# A nanobody against Rickettsia akari YbeY

A glutamine stands on a helix of the endoribonuclease YbeY from Rickettsia akari, where the framework, CDR2 and CDR3 of the starting nanobody all converge on it. Every structure and outcome here comes from computation, and none has been confirmed by experiment.

Target sequence: MINVEIIKNYDKWREHKQINKSLIQKITQNILLRFNNFSKIKQFELSMLLTNTAEILTLNKQFRNIEKATNVLAFPSNELNWQDLYSKLEFLGDSDYMHLGDVAFCYEVIYNESCEQQKTFENHFIHLLIHSILHLIGFDHQNDTEAHIMENLEIEILSYFGISSPY

Starting nanobody: QVQLQESGGGLVQPGGSLRLSCAASGSDFSTFNFGWYRQDPGKGRELVALITSSGFTLYAGSVKGRFTISRDNAKNTVYLEMSSLKPEDTAVYYCNAGVVTDSGEFEDFWGQGTQVTVSS

The two are predicted to dock like this:
């Protein structure tokens, strides 16, 4: 079971009724079910802020000391490594519960990117949601190998939801 | 402009609890994001916890599950509830208020700090 807590502090997000708790739960569940490591955990939590340029710049400055707006900020609650998800069949956690982390999304940056890339806002958001959840569970793209692995997984998940490759 | 005054620091035994307060004056409290930072001598300030104007909270990994940040807009006050305190939590704790101005620039304000010492 995935519990998603959402704060919307920018009214433009309310224009997108399909971006809701049910969608986010469905996507997150699809990702977690791909890895047997999570199969013994019964409850997951995810916290989400749907916000604007001013707030995300403030967060990025306060948390990362980067005075710049960005499309998404992801804050993992766990020190997971993607290699363990692929190379080990270990079950995660000592309990039935895991907090995945916190994610903040910037409406204006996502909107502008969707226009530039000729995508719907909703499809671009779903890609960034997948991307951020993969970061929460230990994926990264610091080198070409990691980037290739993460991007291929993103393509697979997007395809399941009927969304063409962003790459 | 906003002025920040921390209180509630002190000496506590390991495993103990403290509540820090940050009283804000001068500007509209409800528009700011507030953070608690801590600093060891000779080192940079480390973000401990953050609460946005909308109530979204973030914590450093080292304090998650032990510390709770909250805000009371009616009292113009931010709190840090600290439990299960460890010697490594010993530091000066600073309150920070941050906002992006109408011109799009980040602006922040700092309190003078309050000492927390965890020692047997």
């Amino acid at each position: 079971m995935i519990n998603v807590e959402i704060i919307k502090n920018y009214d433009k997000w309310r224009e997108h009724k399909q971006i809701n708790k049910s969608l986010i739960q469905k996507i997150t569940q699809n990702i977690l079910l791909r890895f047997n490591n999570f199969s013994k955990i019964k409850q997951f939590e995810l916290s989400m802020l749907l916000t604007n340029t001013a707030e995300i710049l403030t967060l990025n400055k306060q948390f990362r000391n980067i005075e710049k707006a960005t499309n998404v900020l992801a804050f993992p609650s766990n020190e997971l490594n993607w290699q363990d998800l692929y190379s080990k069949l270990e079950f995660l956690g000592d309990s039935d519960y895991m907090h995945l982390g916190d994610v903040a999304f910037c409406y204006e940056v996502i909107y502008n990117e969707s226009c530039e890339q000729q995508k719907t806002f909703e499809n671009h958001f779903i890609h960034l949601l997948i991307h951020s959840i993969l970061h929460l569970i230990g994926f990264d793209h610091q080198n070409d190998t990691e980037a290739h692995i993460m991007e291929n997984l993103e393509i697979e998940i997007l395809s399941y939801f009927g969304i063409s490759s962003p790459y | 402009q906003v002025q920040l005054q921390e209180s509630g620091g002190g000496l506590v035994q390991p495993g103990g609890s403290l509540r820090l307060s940050c009283a804000a004056s001068g500007s509209d409290f409800s528009t700011f994001n507030f953070g608690w930072y801590r600093q060891d001598p000779g080192k940079g300030r480390e973000l401990v916890a953050l609460i946005t104007s909308s109530g979204f909270t973030l914590y450093a990994g080292s304090v998650k599950g032990r510390f709770t940040i909250s805000r009371d807009n009616a009292k113009n006050t931010v709190y840090l509830e600290m439990s299960s305190l460890k010697p490594e939590d010993t530091a000066v704790y600073y309150c920070n208020a941050g906002v992006v101005t109408d011109s799009g620039e980040f602006e922040d304000f700092w309190g003078q700090g309050t000492q927390v010492t965890v020692s047997s």

Numbering is sequential along each chain, without an antibody scheme. The glutamine is target Gln62. Each step mutates the nanobody and is compared with the parent sequence, the best design so far.

## CDR3 and the helix

Problem: What does p.Phe106Asn do in CDR3?

Solution: It gives a far poorer predicted binder. Phe106 lies against target Thr58, Lys61, Gln62 and Glu67, and its backbone hydrogen-bonds to Glu67. With asparagine, no reliable pose emerges, perhaps because a small amide cannot cover that surface. Phe106 stays.

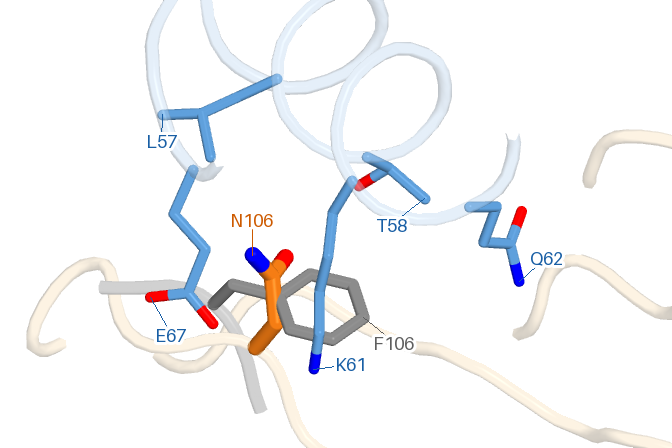
p.Phe106Asn, with the old side chain gray, the new one orange, and target Leu57, Thr58, Lys61, Gln62 and Glu67 blue. Each close-up shows one of several predicted models, with close polar atoms joined by dashes; the text goes by what most predictions agree on, which may be fewer bonds.

Problem: How does p.Val99Leu, also in CDR3, compare?

Solution: Predicted affinity is about the same. Both side chains only graze target Thr58, so the extra carbon apparently finds nothing to do. Val99 remains.

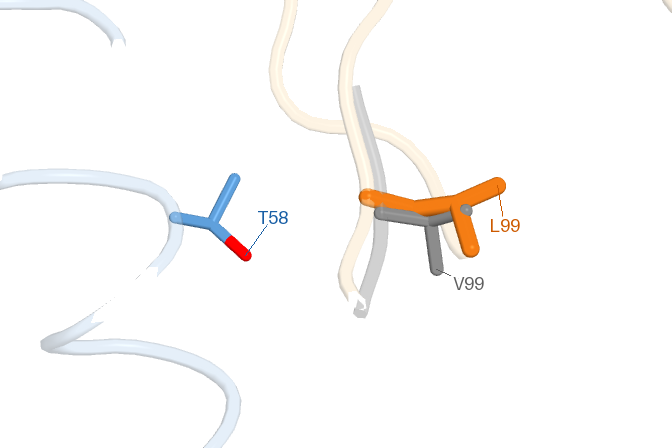
p.Val99Leu beside target Thr58.

## CDR2 and CDR3 across the strands and helix

Problem: What follows from p.Ser53Thr in CDR2?

Solution: The two designs are level in silico. Serine brushes target Glu55, and threonine brushes Asn9 as well. Such glancing contacts seem to count for little, and the parent sequence stands.

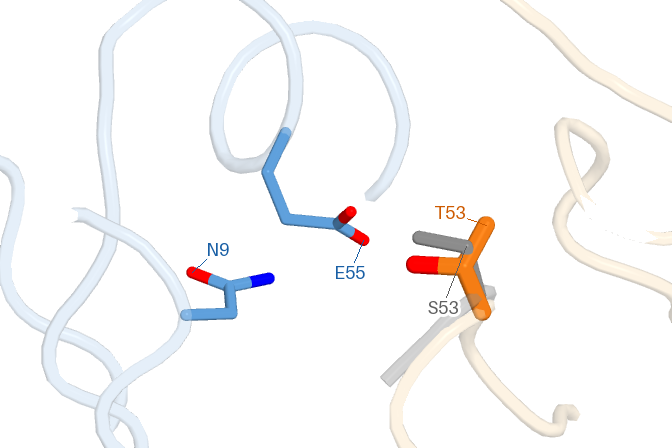
p.Ser53Thr near target Asn9 and Glu55.

Problem: What if p.Phe56Trp in CDR2 comes together with p.Val100Thr in CDR3?

Solution: The pair makes a better predicted binder and becomes the parent sequence. Phe56 rests on target Ile7, Ser47, Met48, Leu49 and Asp102, all in strands. The larger tryptophan covers this patch, hydrogen-bonds to Ser47, and extends to Leu59, Phe75, Val103 and Ala104.

On the helix, Val100 sits against target Ala54, Leu57 and Thr58. Threonine has a similar shape but carries a hydroxyl. It still touches Ala54 and Leu57, and adds hydrogen bonds to the Ala54 backbone and to Thr58. Either mutation could explain the gain, and this step cannot separate them.

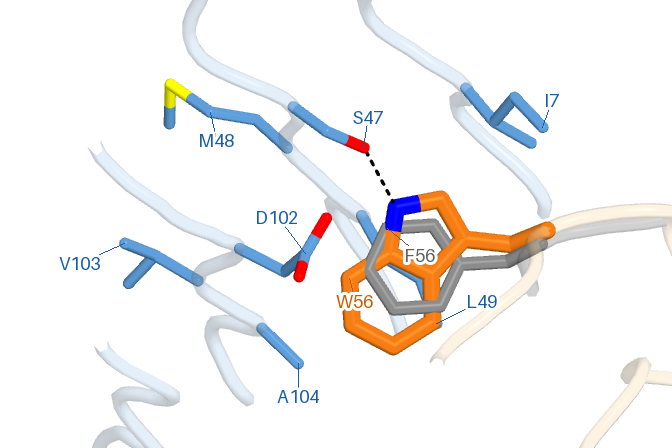
p.Phe56Trp among target Ile7, Ser47, Met48, Leu49, Asp102, Val103 and Ala104.

Problem: Where does p.Phe106His leave the design?

Solution: It underperforms badly in silico and is dropped. Histidine still reaches target Thr58, Lys61 and Glu67, but loses Gln62 and the backbone hydrogen bond to Glu67. A smaller, more polar ring is apparently not enough.

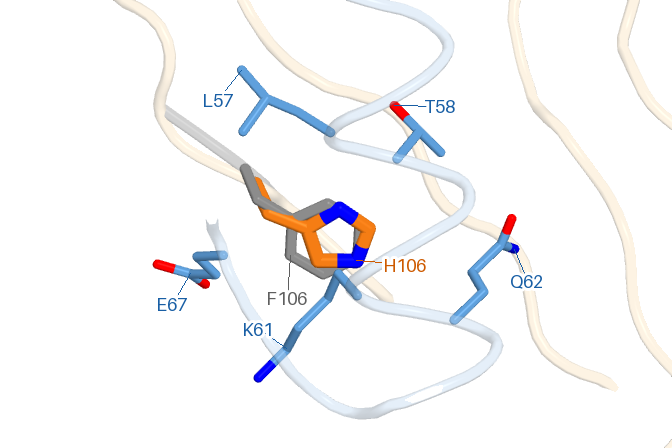
p.Phe106His with target Leu57, Thr58, Lys61, Gln62 and Glu67.

Problem: And p.Phe106Leu, which is hydrophobic but has no ring?

Solution: Predicted affinity is much lower, so phenylalanine stays. Leucine meets target Leu57, Thr58, Lys61 and Glu67, yet gives up Gln62 and the backbone bond, as histidine does. The nanobody's Trp56 also loses target Ala104. Shape seems to matter here as well as hydrophobicity.

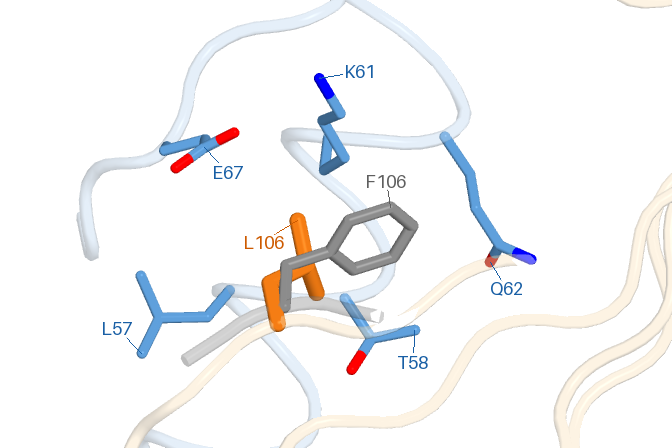
p.Phe106Leu with target Leu57, Thr58, Lys61, Gln62 and Glu67.

Problem: What is the effect of p.Trp56Thr in CDR2?

Solution: The mutant is far inferior by the score and is discarded. Tryptophan spreads across a largely hydrophobic patch and bonds to target Ser47, whereas threonine yields no dependable pose. The patch probably needs bulk, though this does not tell us whether tryptophan beats phenylalanine.

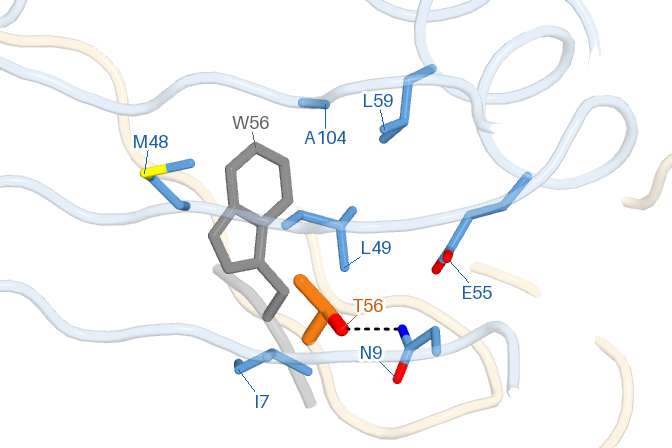
p.Trp56Thr with target Ile7, Asn9, Met48, Leu49, Glu55, Leu59 and Ala104.

Problem: How does the design respond to p.Ala97Tyr in CDR3?

Solution: It becomes a much poorer predicted binder, and Ala97 is retained. Neither residue touches the target consistently. Elsewhere, the nanobody's Asn33 loses its contact with target Thr58 and its hydrogen bond to Gln62, while nanobody Thr52 leaves target Glu55. The bulky ring may displace neighboring loops.

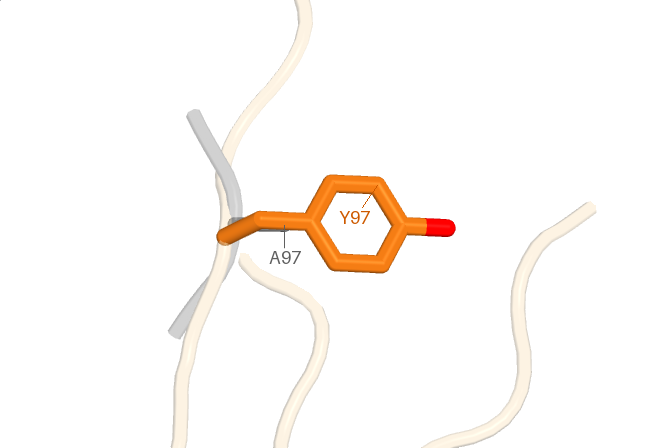
p.Ala97Tyr, with no target residue near enough to draw.

Problem: What happens with the positive charge of p.Phe106Lys?

Solution: Predicted affinity falls steeply, and the parent sequence is unchanged. The phenylalanine's seat on the helix gives way to an uncertain pose. Target Glu67 might attract lysine, but Lys61 might repel it, and a flexible chain offers no flat face.

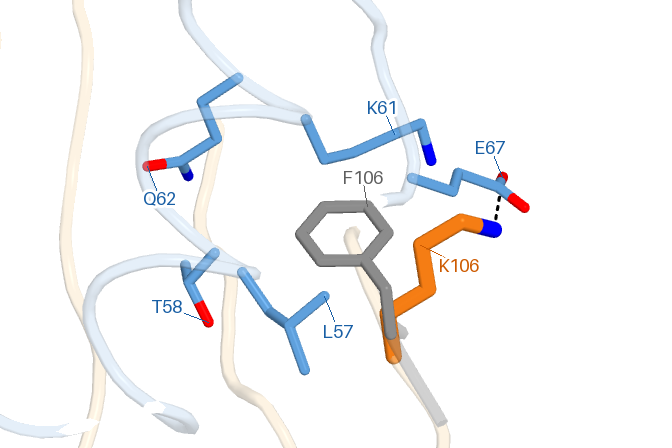
p.Phe106Lys with target Leu57, Thr58, Lys61, Gln62 and Glu67.

Problem: How does p.Phe106Asn fare now that the parent sequence carries Trp56 and Thr100?

Solution: Again it is far inferior by the score, and is set aside. No trustworthy pose forms, so those two residues apparently cannot make up for the missing ring.

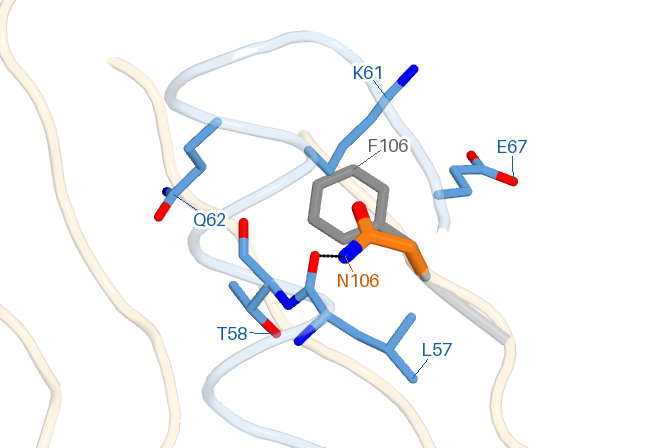
p.Phe106Asn with target Leu57, Thr58, Lys61, Gln62 and Glu67.

Problem: What does p.Leu58Pro do in CDR2?

Solution: It outperforms the parent sequence in silico and is carried forward. Proline rests on target Phe75 and Asp102, just as leucine does. Meanwhile, nanobody Ser54 loses target Asn9, and nanobody Lys64 loses its hydrogen bond to target Ser77. These contacts do not explain the gain, although proline's restricted backbone might steady CDR2.

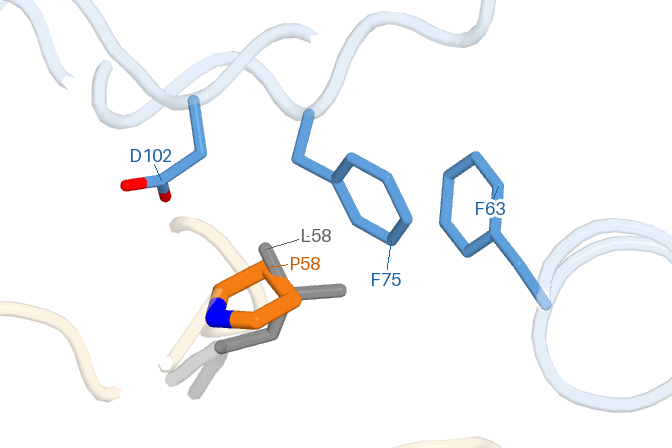
p.Leu58Pro near target Phe63, Phe75 and Asp102.

## The surroundings of target Gln62

Problem: What comes of p.Phe106Tyr?

Solution: Predicted affinity is higher, and this becomes the parent sequence. Tyrosine preserves the ring's contacts with target Thr58, Lys61, Gln62 and Glu67, along with the backbone bond. Nanobody Lys64 loses its salt bridge to target Asp102. The added hydroxyl may suit these polar surroundings, but it shows no new hydrogen bond, so the cause of the gain is unclear.

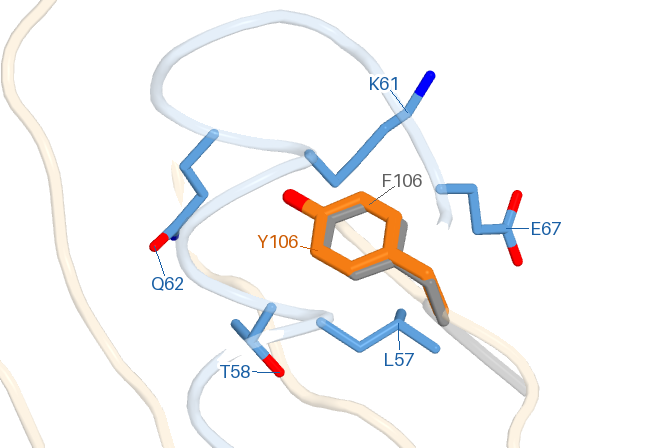
p.Phe106Tyr with target Leu57, Thr58, Lys61, Gln62 and Glu67.

Problem: How does p.Asn33Tyr in CDR1 compare?

Solution: It is a far poorer predicted binder and is not kept. Asn33 hydrogen-bonds to target Glu55 and Gln62 and touches Thr58. Tyrosine holds on to Glu55 and Thr58, but now bonds to Gln62 through its own backbone.

Nanobody Ser54 and Lys64 regain contact with target Asn9 and Ser77, respectively. However, nanobody Trp56 loses target Met48, and nanobody Thr100 loses its bond to the target Thr58 backbone. The ring may be shifting the whole fit.

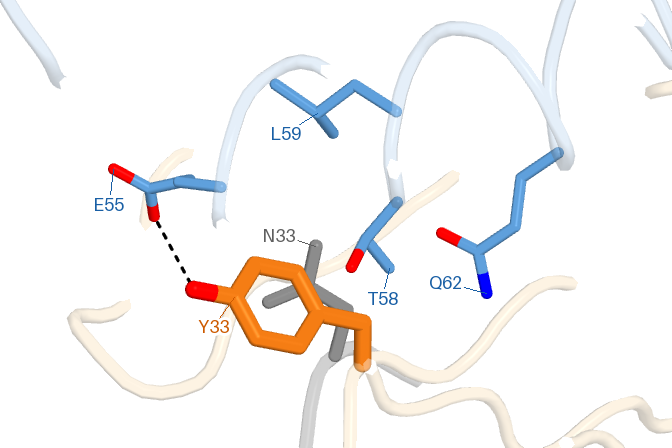
p.Asn33Tyr with target Glu55, Thr58, Leu59 and Gln62.

Problem: What does a methyl group change in CDR3, through p.Gly98Ala?

Solution: Predicted affinity hardly moves, and Gly98 stays. Glycine skims target Thr58 and Gln62, while alanine settles against Gln62. Nanobody Tyr106 picks up target Leu57 but loses Gln62 and its backbone bond to Glu67, and nanobody Thr100 loses its bond to the target Thr58 backbone. Gains and losses may cancel, which suggests those bonds alone do not decide the outcome.

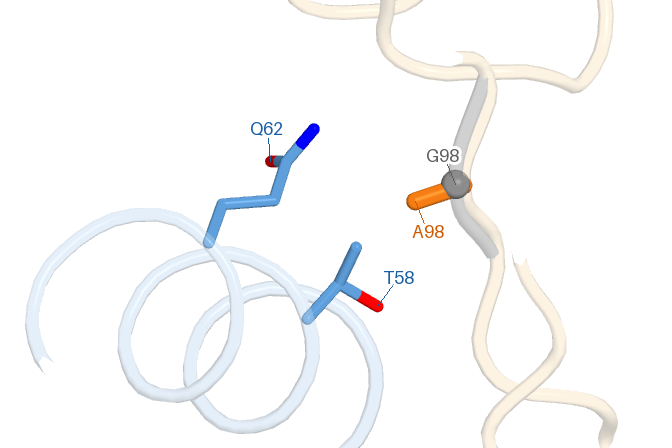
p.Gly98Ala beside target Thr58 and Gln62.

Problem: What is the result of p.Leu50Phe in CDR2?

Solution: It underperforms heavily in silico, so Leu50 remains. Leucine lies against target Gln62. Phenylalanine adds Leu59 and Phe63, and nanobody Pro58 also reaches Phe63, but nanobody Asn33 loses its hydrogen bond to Gln62. The extra bulk probably crowds the polar arrangement around the glutamine.

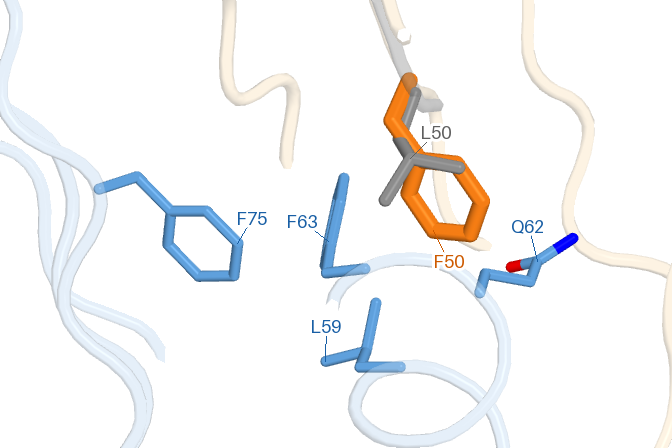
p.Leu50Phe with target Leu59, Gln62, Phe63 and Phe75.

## The whole interface

The best design carries p.Phe56Trp, p.Leu58Pro, p.Val100Thr and p.Phe106Tyr. It is a far better predicted binder than the starting nanobody, and its interface is modelled with confidence.

Final nanobody: QVQLQESGGGLVQPGGSLRLSCAASGSDFSTFNFGWYRQDPGKGRELVALITSSGWTPYAGSVKGRFTISRDNAKNTVYLEMSSLKPEDTAVYYCNAGVTTDSGEYEDFWGQGTQVTVSS

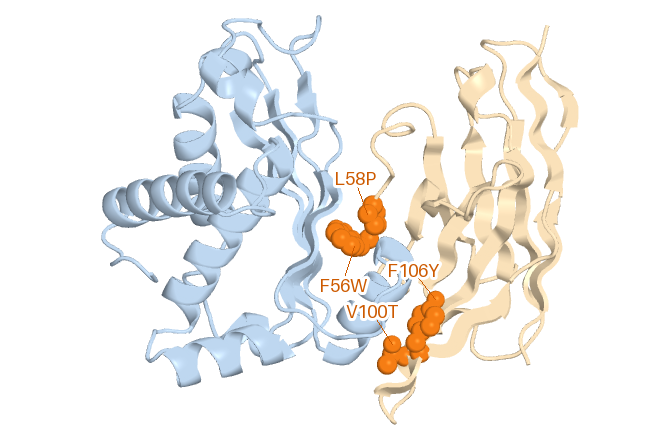
The final complex, with the target pale blue, the nanobody pale orange, and side chains that differ from the start as orange spheres.

The predictions favor a large aromatic side chain on each of two target surfaces. Nanobody position 56 covers the strands around target Ile7, Leu49 and Ala104, where tryptophan serves well and threonine does not. Position 106 lies along target Thr58, Lys61, Gln62 and Glu67. It favors a six-membered aromatic ring, with tyrosine ahead of phenylalanine, and disfavors asparagine, histidine, leucine and lysine.

Proline is favored at nanobody position 58, against target Phe75 and Asp102. Threonine at position 100 hydrogen-bonds to the helix, though its benefit is never isolated from that of Trp56.

Around target Gln62, the predictions favor keeping the nanobody's hydrogen-bonding Asn33, Tyr37 and Asn96 beside Leu50, although Tyr37 and Asn96 are never varied. Small changes at nanobody positions 53, 98 and 99 make little difference. Bulky rings at positions 33, 50 and 97 are best avoided, even where they add contacts.